Target, the salivary secreted peptide of Stomoxys calcitrans: MRSLLFFAMMATLATVALSRSGFWGHRESGDTLIYSKDIQVSAKTDKIVTKKVSYDPWFSRPRITAVVVTDNFKDSYGAEPTLLRGGVGQKYVNILLTGQMSKGIDSTVKIYGKK

Starting minibinder, 77 residues: HEELRRLFRDIFERRMAEHQRQVAADRARAAAIRAAGGDSLADQIELDVLEQDTPDDLENNIENDFAFLAEYRAELQ

Backbone model:
């Protein structure tokens, strides 16, 4: 049921900062960068744009040690990152980036893991 | 070697089927939201999330799997 997760996502949108970066977990000795992607979504007037990011390989399943989402907007208009499923301690993660009204997304997602 | 290849193919097919079922469930939920009106800002955001494809991430996950399979084969040599 996605309604509870959606409400949790909406609650986190109340935070305002100079950047909307997110950091979960911590780097561990021997972990490596297992996913890196720049996410850019164009703004749409009178809309909130979103982007899902899914790291869920089917065979190579390292344990995730850290998830780092860097907001590349240098002002308060950056997208809010949330974890939908999985994450630190798990072998998969689904991340949602939620833009602000009439703004786009410009974020970098990095995931670290350890065999 | 043939049995390992068949095992990996079977896992791939099961994960693809699970992925397709998840997409179908998201589409069904989106249809239900639209049938109930779907007018609120919260509804519009949920619809955007539910109807969003992630083909780039599927491709990236497959690339990671190929790298794993290549390394696994090298260790068996």
């Amino acid at each position: 049921m996605r309604s509870l997760l959606f409400f949790a996502m909406m609650a986190t949108l109340a935070t305002v900062a100079l950047s909307r970066s997110g950091f979960w977990g911590h780097r561990e000795s021997g972990d490596t960068l297992i996913y890196s992607k720049d996410i850019q979504v164009s703004a749409k007037t009178d809309k909130i744009v979103t982007k899902k990011v899914s790291y869920d390989p089917w065979f190579s399943r390292p344990r995730i040690t850290a998830v780092v989402v860097t907001d590349n907007f240098k002002d308060s208009y950056g997208a809010e990152p949330t974890l939908l499923r999985g994450g630190v301690g798990q072998k998969y993660v689904n991340i949602l980036l939620t833009g602000q009204m009439s703004k786009g997304i410009d974020s970098t997602v990095k995931i670290y893991g350890k065999k | 070697h043939e049995e390992l290849r068949r095992l990996f193919r079977d896992i791939f097919e099961r994960r693809m089927a699970e992925h397709q079922r998840q997409v179908a469930a998201d589409r069904a939920r989106a249809a239900a939201i639209r049938a109930a009106g779907g007018d609120s800002l919260a509804d519009q955001i949920e619809l955007d999330v539910l109807e969003q494809d992630t083909p780039d991430d599927l491709e990236n996950n497959i690339e990671n799997d190929f790298a794993f399979l290549a390394e696994y084969r090298a260790e068996l040599q």

The site followed a target strand, Thr50 to Tyr55, into a loop carrying Trp58 and Phe59. Binder helix 2 and the loop after it lay along the strand, while helices 1 and 3 met the two aromatic rings. All structures and binding effects were computed rather than measured.

## Mutant 1: L41P/L50P

L41P/L50P gave a large predicted loss against the starting design. Binder Leu41 had rested against target Ile48 and Met101, while Leu50 had no stable contact. The mutant could not be placed reliably, probably because two prolines disrupted helix 2.

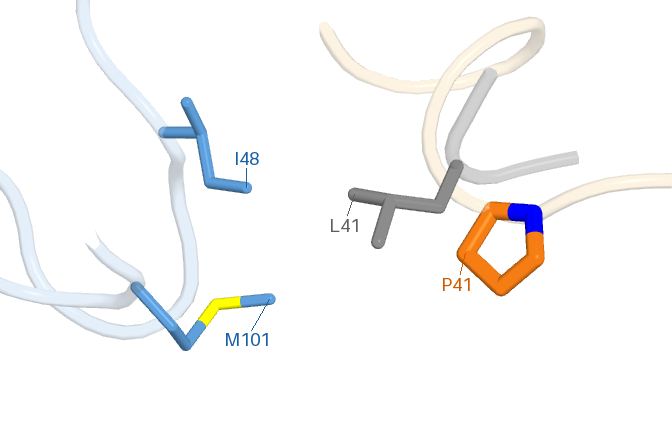
L41P overlaid on the earlier pose, with the old side chain gray, the new one orange, and target Ile48 and Met101 blue. Dashes in these pictures mark polar contacts in a single prediction; the description keeps to bonds found in a majority of the models.

## Mutant 2: L41V/Q52V

Predicted binding was reduced by L41V/Q52V, and the pose became uncertain. Binder Gln52, in the loop, had hydrogen-bonded to target Thr50 and the backbone of Lys52. A valine side chain cannot make those bonds, and at binder position 41 it has less reach than leucine. Either edit could have contributed.

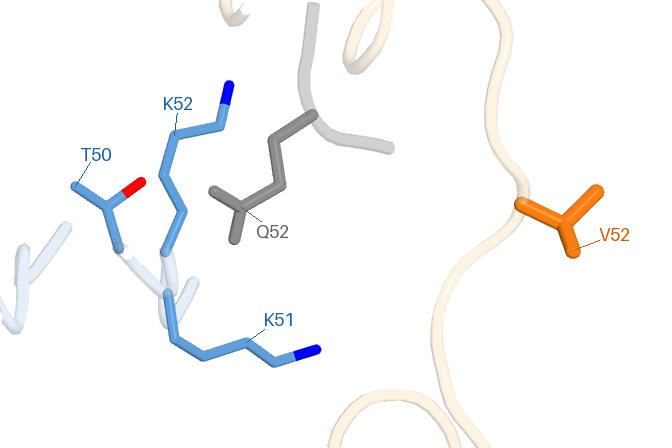
Q52V overlaid on the earlier pose, beside target Thr50, Lys51 and Lys52.

## Mutant 3: D48R/L50Q

D48R/L50Q, both in helix 2, sharply reduced predicted binding. No dependable complex emerged. Binder Asp48 had hydrogen-bonded to target Thr50, and a long, positive arginine may have suited this lysine-rich strand poorly, although its effect was not separated from that of L50Q.

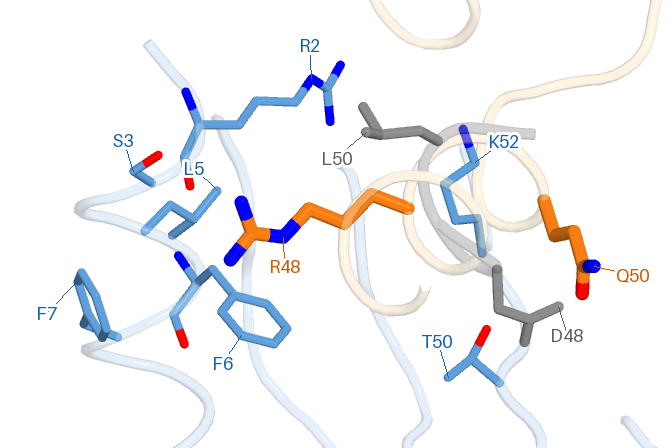
D48R/L50Q overlaid on the earlier pose, with target residues including Thr50 and Lys52.

## Mutant 4: E75L

With E75L, predicted binding was essentially unchanged. Neither glutamate nor leucine at this helix 3 position engaged the target consistently, and the edit was not kept.

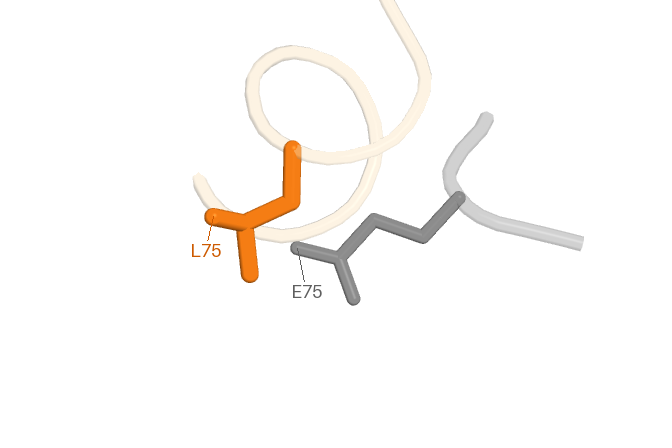
E75L with the old binder overlaid on the new pose and no target residue near enough to draw.

## Mutant 5: L41I/V49Y

L41I/V49Y made little difference to predicted binding. Binder Ile41 only grazed target Ile48 and Met101. Binder Tyr49 reached target Leu84 and kept valine's packing with Lys52 and Leu96, but lost the Thr50 contact and the backbone hydrogen bond to Lys52. Binder Asp57 gained a salt bridge to that lysine. These shifts may have cancelled out, and the starting design stayed.

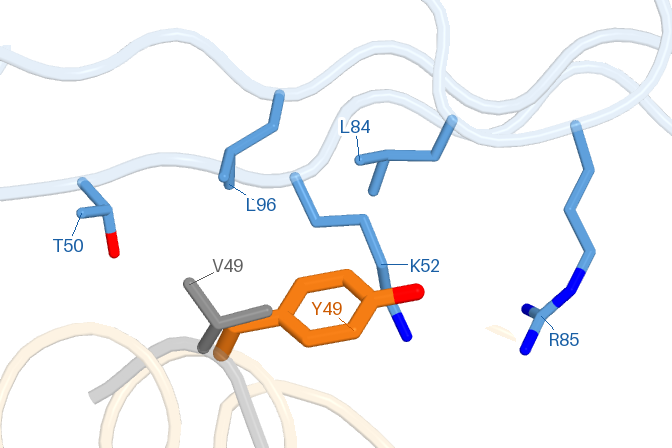
V49Y among target Thr50, Lys52, Leu84, Arg85 and Leu96.

## Mutant 6: I45F/V49Q

A large predicted loss followed I45F/V49Q. In helix 2, binder Ile45 had touched target Ile48, and binder Val49 had met target Thr50, Lys52 and Leu96. Extra bulk at the first position or polarity at the second may have spoiled this packing, but no trustworthy pose was available to show it.

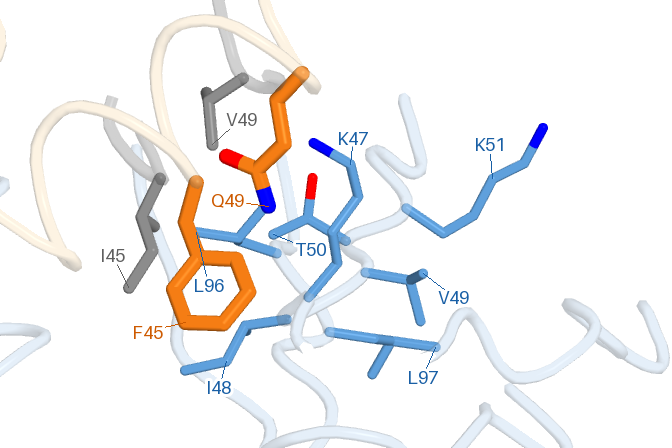
I45F/V49Q overlaid on the earlier pose, near target Ile48, Thr50 and Leu96.

## Mutant 7: A42R/I45W

A42R/I45W reduced predicted binding and left the binder's placement unclear. Binder Ala42 had made no lasting contact. A second loss with an aromatic residue at binder position 45 suggested limited room beside target Ile48, though neither mutant isolated that edit.

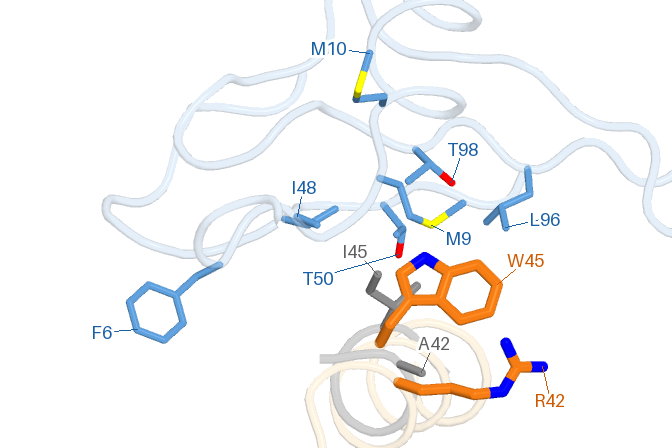
A42R/I45W with target residues including Ile48, Thr50, Leu96 and Thr98.

## Mutant 8: V49F/N64H

V49F/N64H produced a large predicted gain and became the best design so far. Binder Phe49 kept the backbone hydrogen bond to target Lys52 and spread across Lys52, Leu84, Arg85, Asn94 and Leu96. Its ring plausibly suited the leucines and the nonpolar stems of lysine and arginine. In helix 3, where Asn64 had made only glancing contact, His64 sat against target Pro57 and hydrogen-bonded to Ser60.

Binder helix 1 also gained contacts with target Trp58 and Arg85, while binder Ile45 left target Ile48 and binder Gln52 lost its bond to the target Thr50 backbone. Neither edit could be credited alone, and both were carried forward.

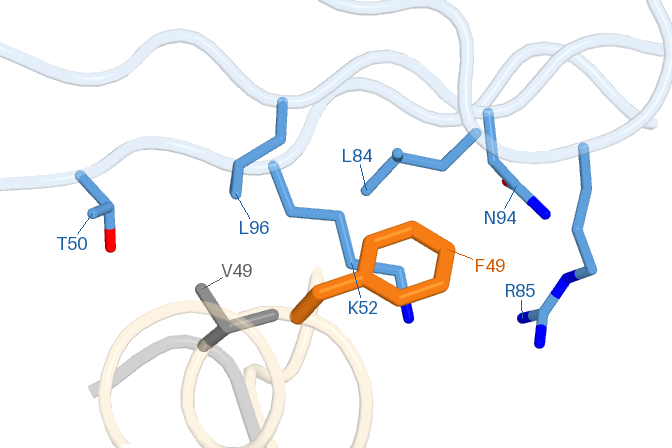
V49F among target Thr50, Lys52, Leu84, Arg85, Asn94 and Leu96.

## Mutant 9: R15W

Against the new best design, R15W greatly reduced predicted binding. Binder Arg15, in helix 1, had lain against target Trp58 and hydrogen-bonded to its backbone. Tryptophan removed a positive charge near target Arg61, yet gave no reliable pose, suggesting that arginine's flexible reach and bonding outweighed any repulsion.

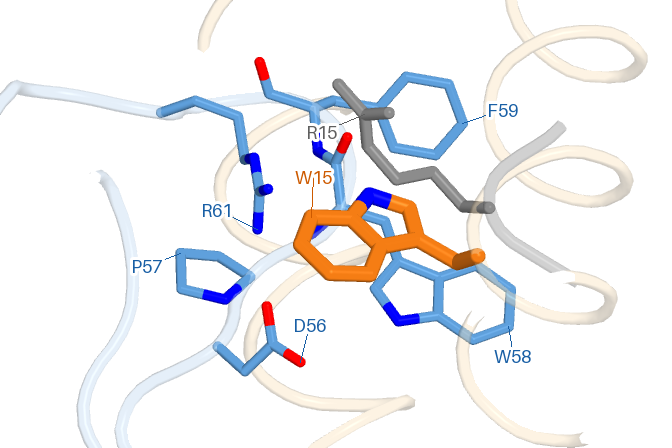
R15W overlaid on the earlier pose, near target Asp56, Trp58, Phe59 and Arg61.

## Mutant 10: F12P

F12P caused a large predicted loss. Binder Phe12 had nestled against target Trp58 and Phe59. Proline removed that aromatic surface and probably distorted helix 1, and the complex was left poorly defined.

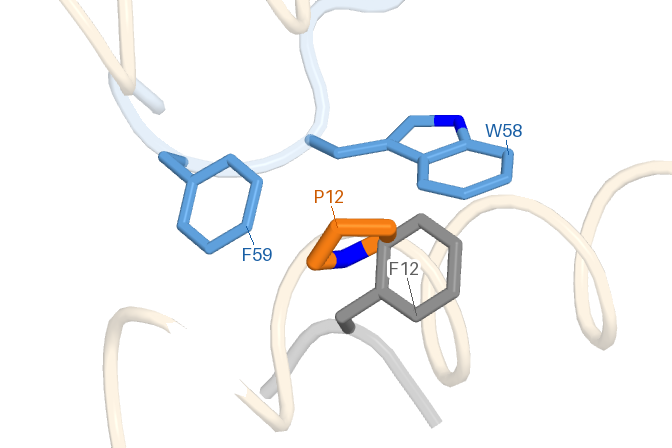
F12P overlaid on the earlier pose, beside target Trp58 and Phe59.

## Mutant 11: R15F/D48H

Predicted binding fell steeply with R15F/D48H, and no convincing pose remained. Phenylalanine could not reproduce binder Arg15's hydrogen bond to target Trp58, and histidine may have fitted target Thr50 less well than aspartate. Both positions had featured in earlier losses.

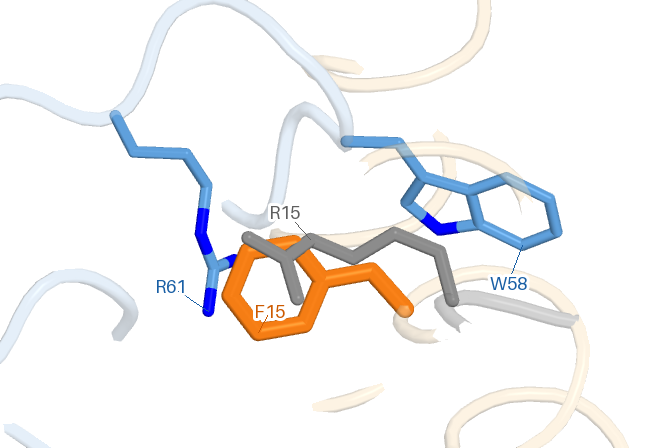
R15F overlaid on the earlier pose, beside target Trp58 and Arg61.

## Mutant 12: P55K

P55K improved predicted binding and joined V49F/N64H in the best design so far. Neither residue at this position, at the start of helix 3, held a target contact, so direct contacts did not explain the gain.

The pose shifted, perhaps because replacing proline freed the backbone. Binder Arg14 and Leu41 now met target Trp58 and Met101, respectively, and binder Arg15 moved its hydrogen bond from the backbone of target Trp58 to that of Asp56. Binder Phe8 lost contact with target Phe59, as did binder Phe12 with target Trp58.

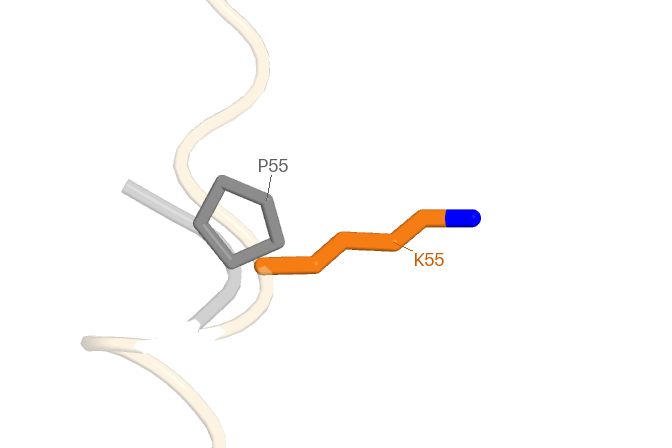
P55K, with no target residue near enough to draw.

## Mutant 13: D65M/Y72E

The helix 3 edits D65M/Y72E brought a large predicted loss. Binder Asp65 had hydrogen-bonded to the backbone of target Trp58 and Phe59, whereas binder Tyr72 had no regular partner. Methionine lacks the carboxylate for those bonds, a likely reason the mutant had no clear pose, though Y72E may have contributed.

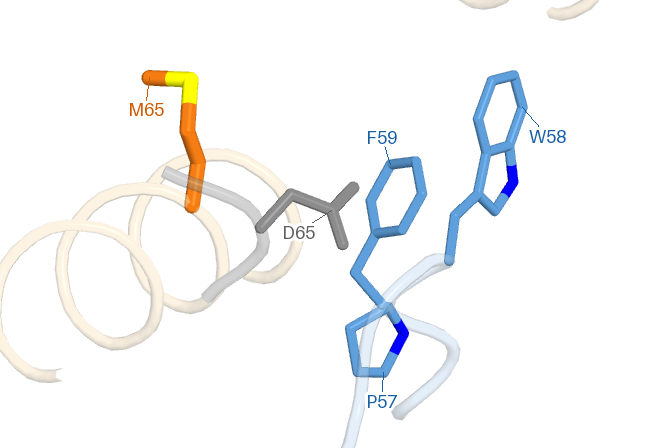
D65M overlaid on the earlier pose, beside target Pro57, Trp58 and Phe59.

## Mutant 14: F49Y/L50I

F49Y/L50I strongly reduced predicted binding, leaving the pose in doubt. Binder Phe49 had pressed against target Lys52 and Leu96, and binder Leu50 had brushed that lysine. The added hydroxyl may have fitted poorly, or branched isoleucine may have strained helix 2. Tyrosine had been tolerated in mutant 5, but there it replaced valine in a different background.

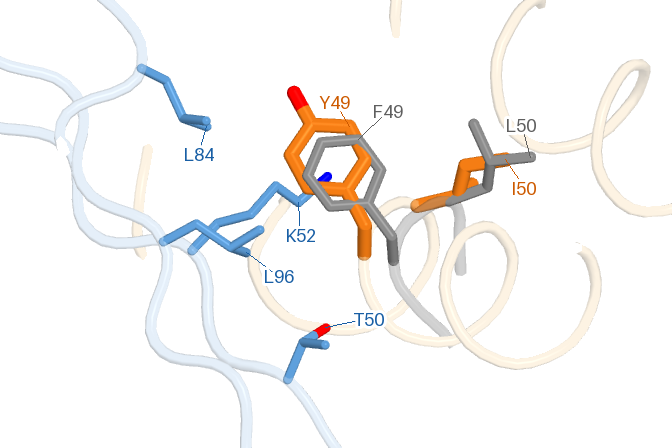
F49Y/L50I overlaid on the earlier pose, near target Thr50, Lys52, Leu84 and Leu96.

## Mutant 15: Q52L

Q52L alone gave a large predicted loss, with no well-defined complex. Leucine is close to glutamine in size but lacks the amide that had bonded to target Thr50 and the backbone of Lys52. Together with mutant 2, this pointed to a need for hydrogen bonding here.

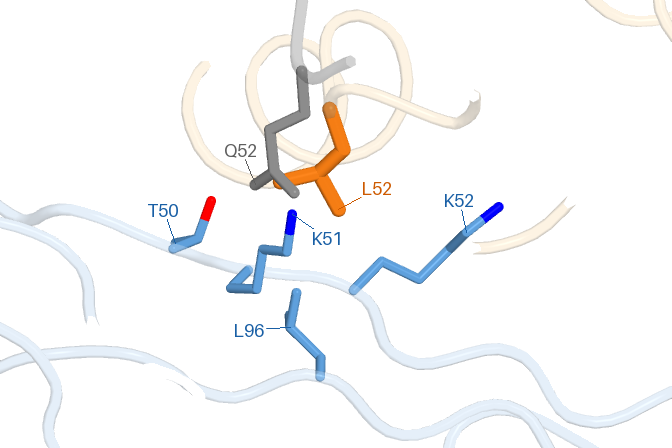
Q52L with target Thr50, Lys51, Lys52 and Leu96.

## Mutant 16: E71R

Predicted binding was much reduced by E71R. Binder Glu71, in helix 3, had formed a salt bridge with target Lys115, whereas arginine found no steady partner, consistent with charge repulsion. Farther away, binder Gln44 lost its contacts with target Lys47 and Ile48, and binder Asp48 no longer touched target Val49.

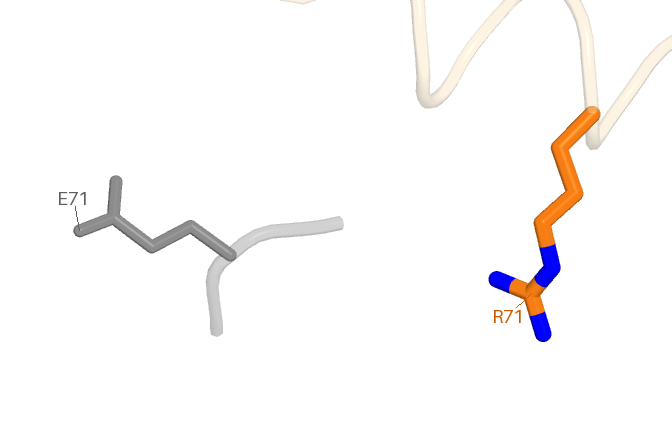
E71R with the old binder overlaid on the new pose and no target residue within drawing range.

## Final design and what the predictions favored

The best design overall carried V49F/P55K/N64H. It showed a large predicted gain over the start and a confidently modelled interface.

Final sequence: HEELRRLFRDIFERRMAEHQRQVAADRARAAAIRAAGGDSLADQIELDFLEQDTKDDLENNIEHDFAFLAEYRAELQ

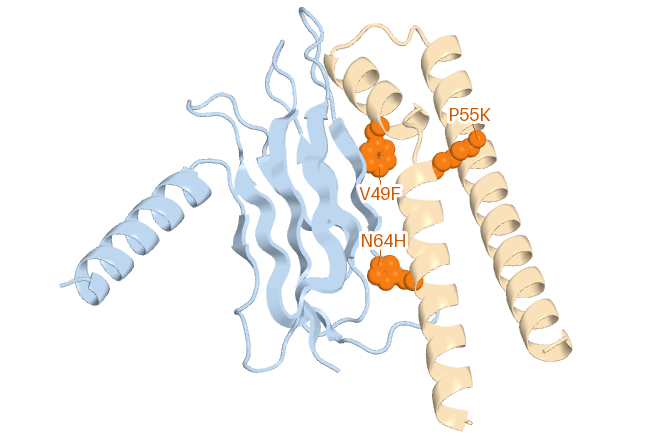
The final complex, with the target pale blue, the binder pale orange, and the V49F/P55K/N64H side chains as orange spheres.

Along the target strand, the predictions favored hydrogen-bonding side chains: binder Gln52 and, less certainly, Asp48. Beside them they favored Phe49 against target Lys52 and Leu96, a residue introduced together with binder His64, which ended up against target Tyr55 and Pro57.

At the target's aromatic loop, the preferred residues combined packing with hydrogen bonds to the backbone, as binder Arg15 and probably Asp65 did. Acidic residues matched the target's lysines: binder Glu71 paired with Lys115, and binder Asp56 and Asp57, never edited, paired with Lys37. Lysine was preferred to proline at binder position 55, apparently indirectly.

The predictions argued against new prolines within helices 1 and 2, aromatics at binder position 15, nonpolar residues at 52 and charge reversal at 71. Paired edits also cast doubt on aromatics at 45, arginine or histidine at 48, glutamine at 49, tyrosine in place of Phe49, and methionine at 65.